The target is a DUF59 domain-containing protein from Xanthomonadaceae.

Target sequence: MDQDHYCREVAAVLDSRAEQIADRLQATLKRLPRETKEVTVGVHVDQDGEGFLTVRIHLSGPNLYVLNQSISETAELLGTVMTPDGFKPPLPVMSPGEDTFSVSDALADCAIQWLHSRWSLLRPPMISVPISIASMGGYGSIGQIRLSSFGT

Starting binder sequence: SDDDEELIEDLINFITFIIERLRRIRRRGGRGARRERRLLRREFRQYLALMARRYRRSIQEIREIVLEVIEDGEVEDMSERDRREIKSLLQ

All structures and outcomes described here are predicted by a model, and none has been measured experimentally.

The first mutant combines Phe14Trp and Tyr55Leu. In the starting design, Phe14 of the binder's first helix rests against the target's Tyr65, while Tyr55 of the second helix grazes the target's Leu64. The mutant ranks worse, and the starting design remains the working design. Trp14 still meets Tyr65, but Leu55 makes no lasting contact, and the binder's Arg53 loses its hydrogen bond to the target's Thr40. Either the larger ring or the loss of Tyr55 could be responsible.

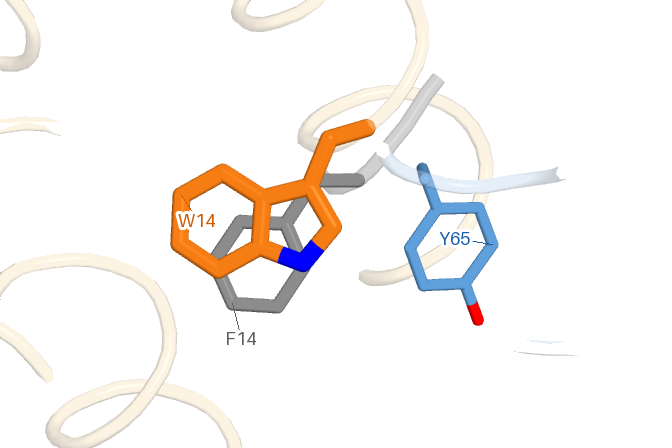
Phe14Trp beside the target's Tyr65, with the old side chain gray, the new one orange and target residues blue. These views use one predicted model apiece and draw its polar contacts as dashes; only those that persist from model to model count as bonds in the text.

Gln46Glu is paired with Tyr55Gln. In the second helix, Gln46 lies against the target's strand residues His44 and Thr54 and hydrogen-bonds to Thr54 and Arg56; Tyr55 only brushes Leu64. Predicted affinity falls. Glu46 forms a salt bridge with Arg56 but gives up Thr54, Gln55 has no stable partner, and the binder's Tyr47 and Arg53 each lose a hydrogen bond. The charge pair apparently cannot offset these losses.

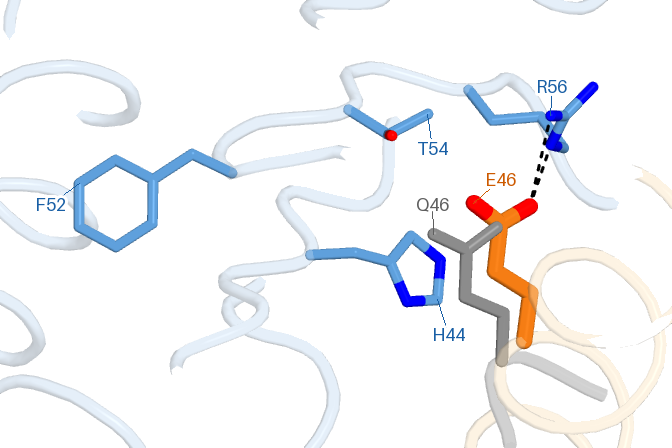
Gln46Glu with the target's His44, Phe52, Thr54 and Arg56.

The next mutant carries Phe14Tyr and Tyr47Leu. Phe14 contacts the target's Tyr65, and Tyr47, in the binder's second helix, covers Leu64 and Tyr65 and hydrogen-bonds to the Tyr65 backbone. It ranks about level with the working design and is not kept. Leu47 loses hold of the target, whereas Tyr14 adds packing against Leu64 and a hydrogen bond to its backbone. A gain at one position may be cancelling a loss at the other.

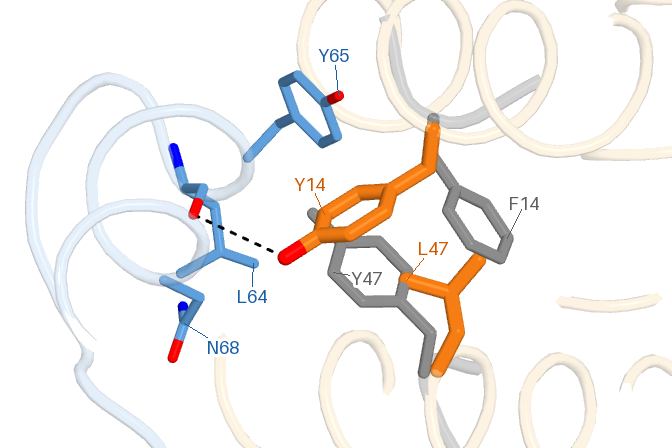
Phe14Tyr and Tyr47Leu with the target's Leu64, Tyr65 and Asn68.

Tyr47Val and Tyr55Met replace the ring lying on the target's Leu64 and Tyr65 and the ring at the edge of Leu64. This mutant scores below the working design. Neither new residue keeps a stable contact, although the binder's Arg21 and Glu43 gain hydrogen bonds to Tyr65. Valine is probably too short to stand in for the ring. Each mutant lacking Tyr55 has also ranked worse and lost the bond from Arg53 to the target's Thr40, so Tyr55 may provide indirect support, though it is never changed alone.

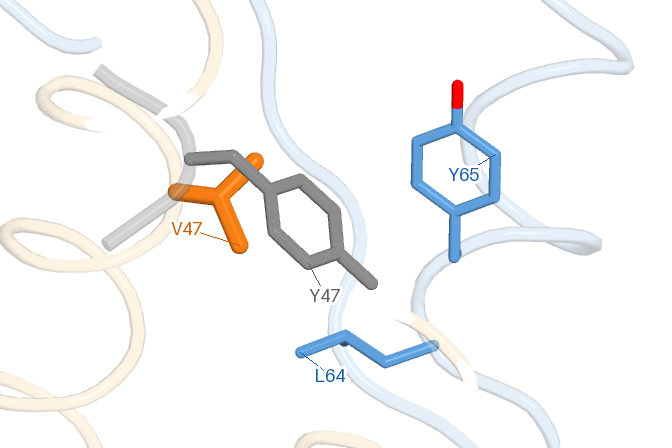
Tyr47Val with the target's Leu64 and Tyr65.

Phe17Lys alters a first-helix residue that leans on the target's Tyr65, and Arg45His a second-helix residue just within reach of the target's Gln47. Predicted affinity is lower. Lys17 still touches Tyr65, while His45 has no persistent contact. A charged, flexible lysine may cover the aromatic ring less well than a nonpolar residue, but the mutation at 45 could also contribute.

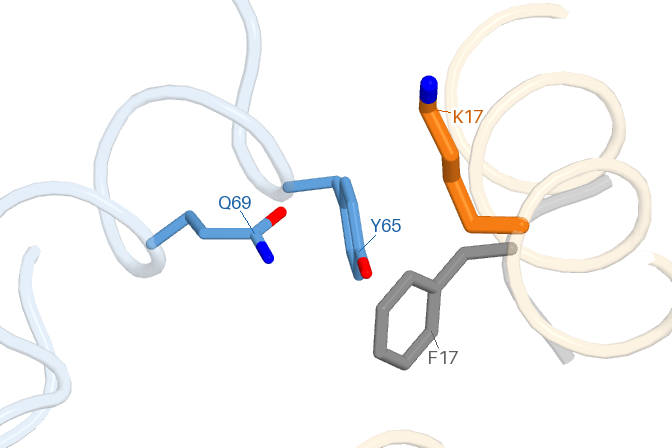
Phe17Lys with the target's Tyr65 and Gln69.

Asn13Arg and Phe17Ile both lie in the first helix, where Asn13 skims the target's Tyr65 and Phe17 sits against it. Predicted affinity is essentially unchanged, and the starting design is retained. Arg13 only grazes the target's Asn63, and Ile17 preserves the contact with Tyr65. This suggests that a nonpolar side chain can serve at 17 without being aromatic.

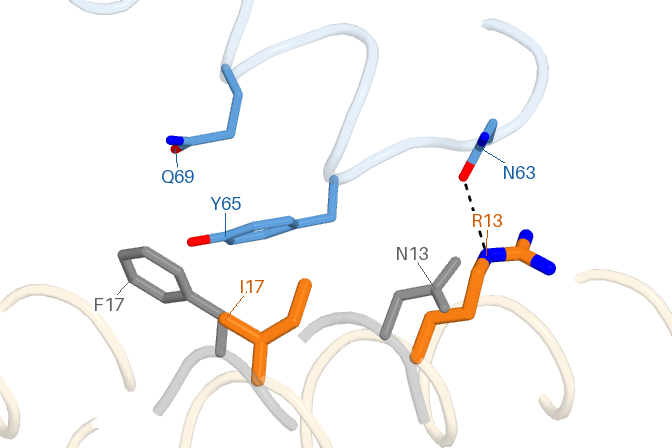
Phe17Ile and Asn13Arg with the target's Asn63, Tyr65 and Gln69.

Tyr47Phe and Leu50Phe sit a turn apart in the second helix. Tyr47 lies on the target's Leu64 and Tyr65, hydrogen-bonding to the latter's backbone, and Leu50 contacts His58 and Leu64. The mutant ranks better and becomes the working design. Phe47 loses the hydrogen bond but keeps the packing and adds Asn68, while Phe50 extends to Leu59 and Met136. Elsewhere in the binder, Met51 settles against Leu64, Arg41 forms a salt bridge with the target's Asp48, and Arg53 loses its bonds to Thr40 and Ser132. Fuller burial of a largely nonpolar surface is the likely benefit, although the two mutations cannot be credited separately.

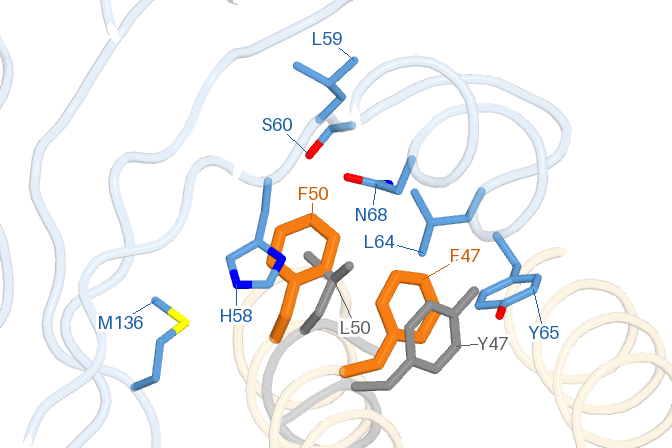
Leu50Phe and Tyr47Phe with the target's His58, Leu59, Leu64, Tyr65, Asn68 and Met136.

Arg42His and Gln46Phe are made on this new background. Arg42 has only glancing contacts, including with the target's acidic Asp46, Glu50 and Glu76, and Gln46 hydrogen-bonds to Thr54 and Arg56 beside His44. Here predicted affinity falls. His42 contacts the target's Phe52, Phe46 lies on His44, Thr54 and Arg56 without hydrogen bonds, and the salt bridge from the binder's Arg41 to Asp48 disappears. Removing positive charge near an acidic region may be the cost, perhaps compounded by the lost hydrogen bonds.

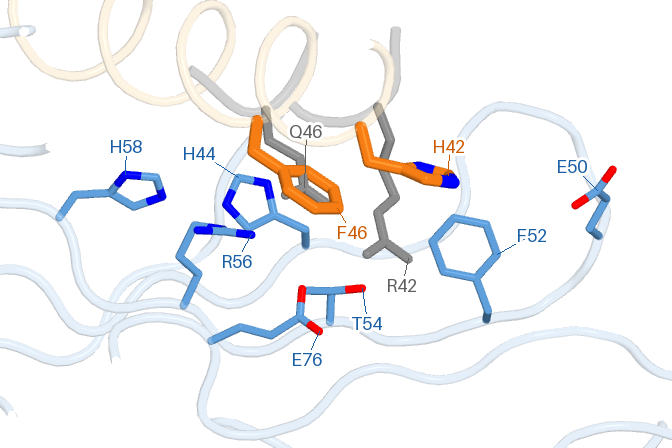
Gln46Phe and Arg42His with the target's His44, Glu50, Phe52, Thr54, Arg56 and Glu76.

Gln46Ala is combined with Phe50Glu. Gln46 bonds to the target's Thr54 and Arg56, and Phe50 nestles among His58, Leu59, Leu64 and Met136. The mutant scores far below the working design. No reliable bound arrangement is predicted, so new contacts cannot be assigned. Burying a carboxylate among mostly nonpolar side chains is probably costly, and alanine offers little to replace the glutamine's interactions.

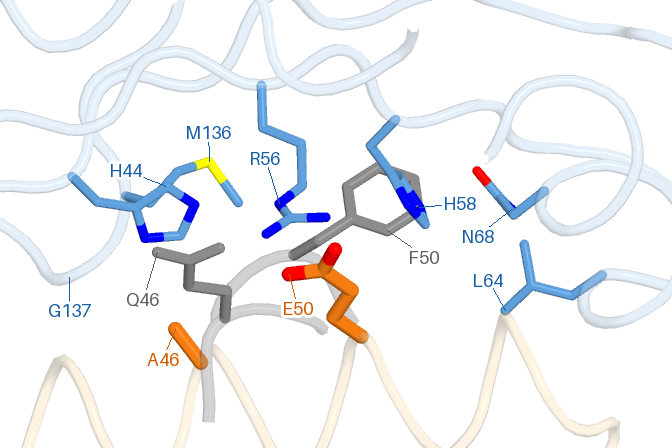
Phe50Glu and Gln46Ala with the target's His44, Arg56, His58, Leu64 and Met136.

In the mutant with Asn13Glu and Arg53Trp, one mutation falls in each of the first two helices. Asn13 hardly reaches the target's Asn63, while Arg53 lies along Ala134, Met136 and Gln144 and hydrogen-bonds to Gln144. Predicted affinity rises, and both mutations enter the working design. Glu13 hydrogen-bonds to Asn63 and to the backbone of Leu64 and Tyr65, and also contacts Val66. Trp53 covers Thr40, Ala134 and Met136. The binder's Arg54 gains a hydrogen bond to the target's Ser60, while Asp10 loses its bond to the Leu64 backbone. The glutamate plausibly caps the exposed amide groups at the start of the target helix, and the indole suits a fairly nonpolar patch on the strands; either or both may account for the gain.

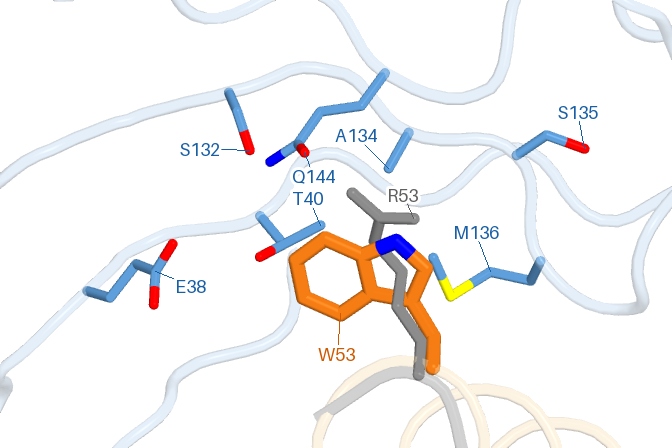
Arg53Trp with the target's Thr40, Ser132, Ala134, Met136 and Gln144.

Arg38Lys and Arg41Gln change second-helix residues facing an acidic target loop, where Arg38 touches Glu50 and Arg41 forms a salt bridge with Asp48. The mutant scores on a par with the working design, which stays as it is. Neither replacement holds a contact. These interactions therefore seem to add little, perhaps because water competes for them.

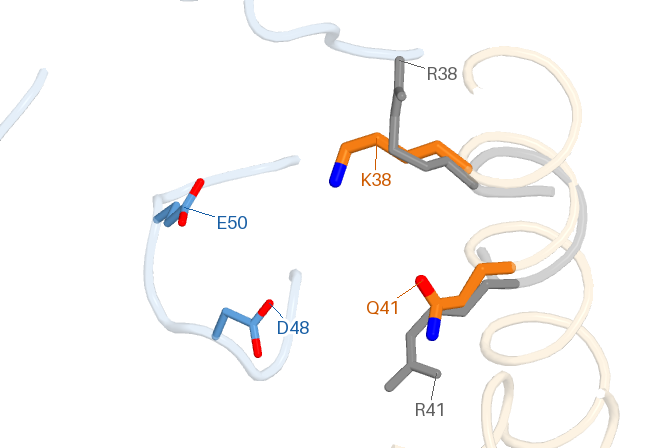
Arg38Lys and Arg41Gln with the target's Asp48 and Glu50.

Ile18Val shortens a first-helix residue at the fringe of the target's Tyr65, and Arg54Lys replaces the second-helix residue that touches and hydrogen-bonds to Ser60. Predicted affinity holds steady, and neither is adopted. Val18 has no lasting contact, and Lys54 lies against Ser60 and Leu64 without the hydrogen bond. The binder's Arg21 also loses its bond to Tyr65, so both bonds appear dispensable.

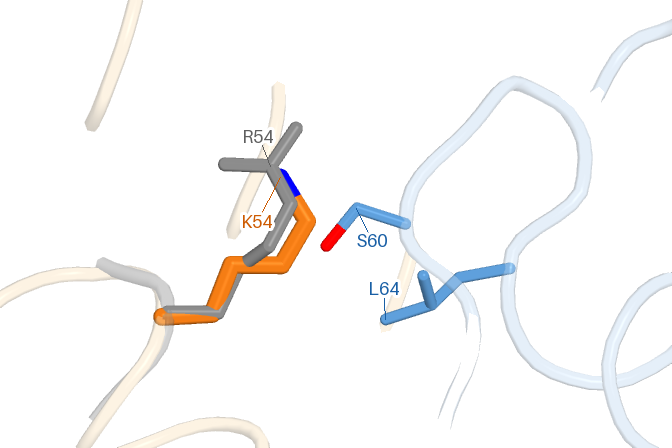
Arg54Lys with the target's Ser60 and Leu64.

Arg54Lys, which removes the arginine bonded to the target's Ser60, is also tested with Glu68Asp, at a third-helix position that has no stable target contact. This mutant ranks about the same and is set aside. Lys54 now touches only Leu64, and Asp68 remains unengaged. Either long, basic side chain seems adequate at 54.

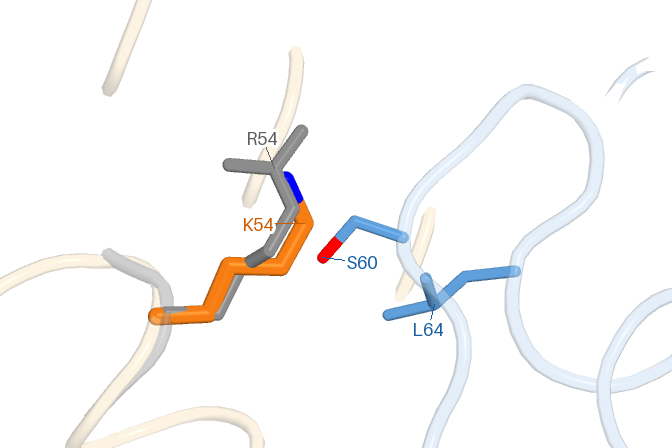
Arg54Lys, from the mutant carrying Glu68Asp, with the target's Ser60 and Leu64.

Phe17Val and Trp53Phe reduce two nonpolar side chains. Phe17 now contacts the target's Tyr65 and Val66, and Trp53 lies over Thr40, Ala134 and Met136. There is no clear change in predicted affinity, so the working design stands. Val17 keeps only Tyr65, whereas Phe53 retains the tryptophan's partners and adds Gln144. A smaller ring appears sufficient at 53, and position 17 again accepts an aliphatic residue.

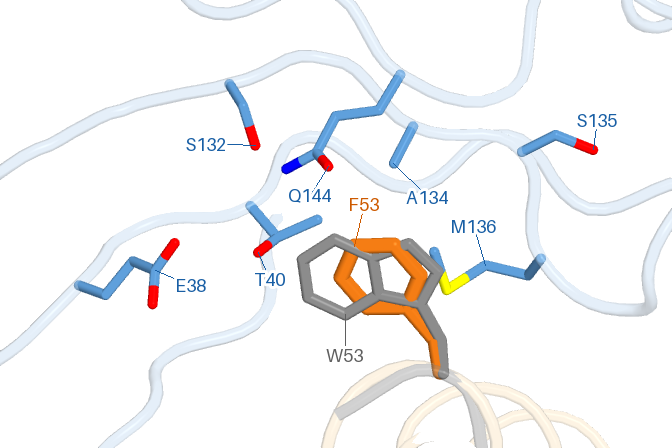
Trp53Phe with the target's Thr40, Ala134, Met136 and Gln144.

Phe47Ile and Met51Glu both face the target helix, where Phe47 spans Leu64, Tyr65 and Asn68 and Met51 rests on Leu64. The mutant ranks worse. Ile47 reaches only Tyr65, Glu51 places a charge beside Leu64, and the binder's Glu13 loses its hydrogen bonds to Asn63 and the Tyr65 backbone. Poorer nonpolar cover of Leu64 probably unsettles the neighbouring contacts, though either mutation could dominate.

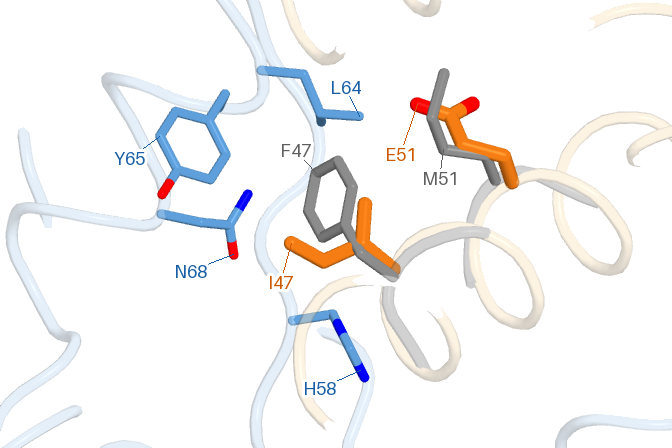
Phe47Ile and Met51Glu with the target's His58, Leu64, Tyr65 and Asn68.

Glu9Ala changes a first-helix residue with no persistent target contact, and the accompanying Gln46Phe replaces the glutamine bonded to the target's Thr54 and Arg56. This mutant scores neither clearly above nor below the working design and is not carried forward. Ala9 stays out of contact, and Phe46 lies on His44, Thr54 and Arg56. The binder's Arg42 gains a salt bridge with the target's Glu76 but also approaches the like-charged Arg56. Ring packing can apparently substitute for the glutamine's hydrogen bonds. That points to Arg42His as the likelier cause of the earlier decline with Phe46, although the backgrounds differ.

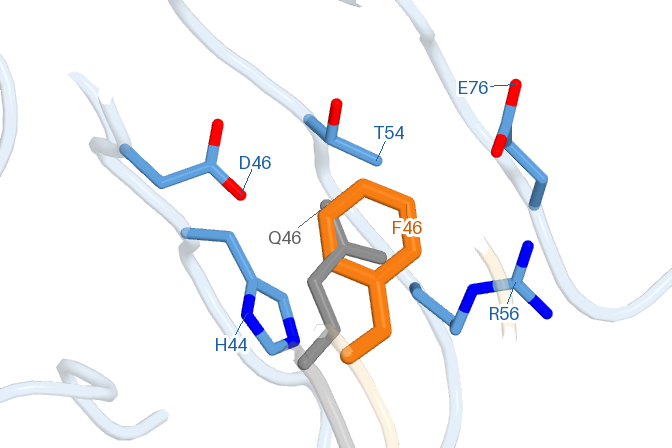
Gln46Phe with the target's His44, Asp46, Thr54, Arg56 and Glu76.

The best design overall carries Asn13Glu, Tyr47Phe, Leu50Phe and Arg53Trp. It ranks far better than the starting design, and its interface is predicted with confidence.

Final binder sequence: SDDDEELIEDLIEFITFIIERLRRIRRRGGRGARRERRLLRREFRQFLAFMAWRYRRSIQEIREIVLEVIEDGEVEDMSERDRREIKSLLQ

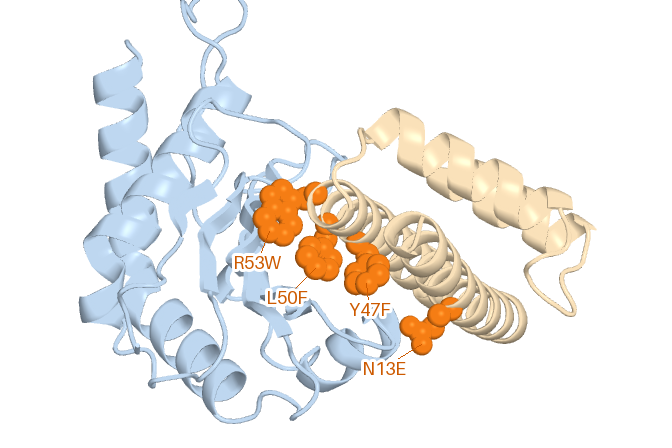
The whole final complex, with the target pale blue, the binder pale orange and the side chains that differ from the start as orange spheres.

The predictions favor a binder that covers the target's Leu64 and Tyr65 and continues that nonpolar cover across His58 and Leu59 to Met136. In the binder's second helix, this means phenylalanines at 47 and 50, a nonpolar residue such as methionine at 51, and tryptophan or phenylalanine at 53. In the first helix, they favor glutamate at 13 to accept hydrogen bonds at the start of the target helix, with an aromatic residue at 14 and a nonpolar one at 17 against Tyr65. Binder position 46 accepts glutamine or, with Arg42 present, phenylalanine against the target's His44, Thr54 and Arg56. The contacts of the binder's Arg38 and Arg41 appear optional, and lysine can serve at 54.

Because every mutant carries paired mutations, the cautions are inferences. The predictions weigh against charge at binder positions 17, 51 and especially 50, against glutamate or alanine at 46, and against aliphatic residues at 47, where leucine breaks even only alongside Tyr14. They also favor keeping the binder's Arg42 and Tyr55, despite their slight direct contact with the target.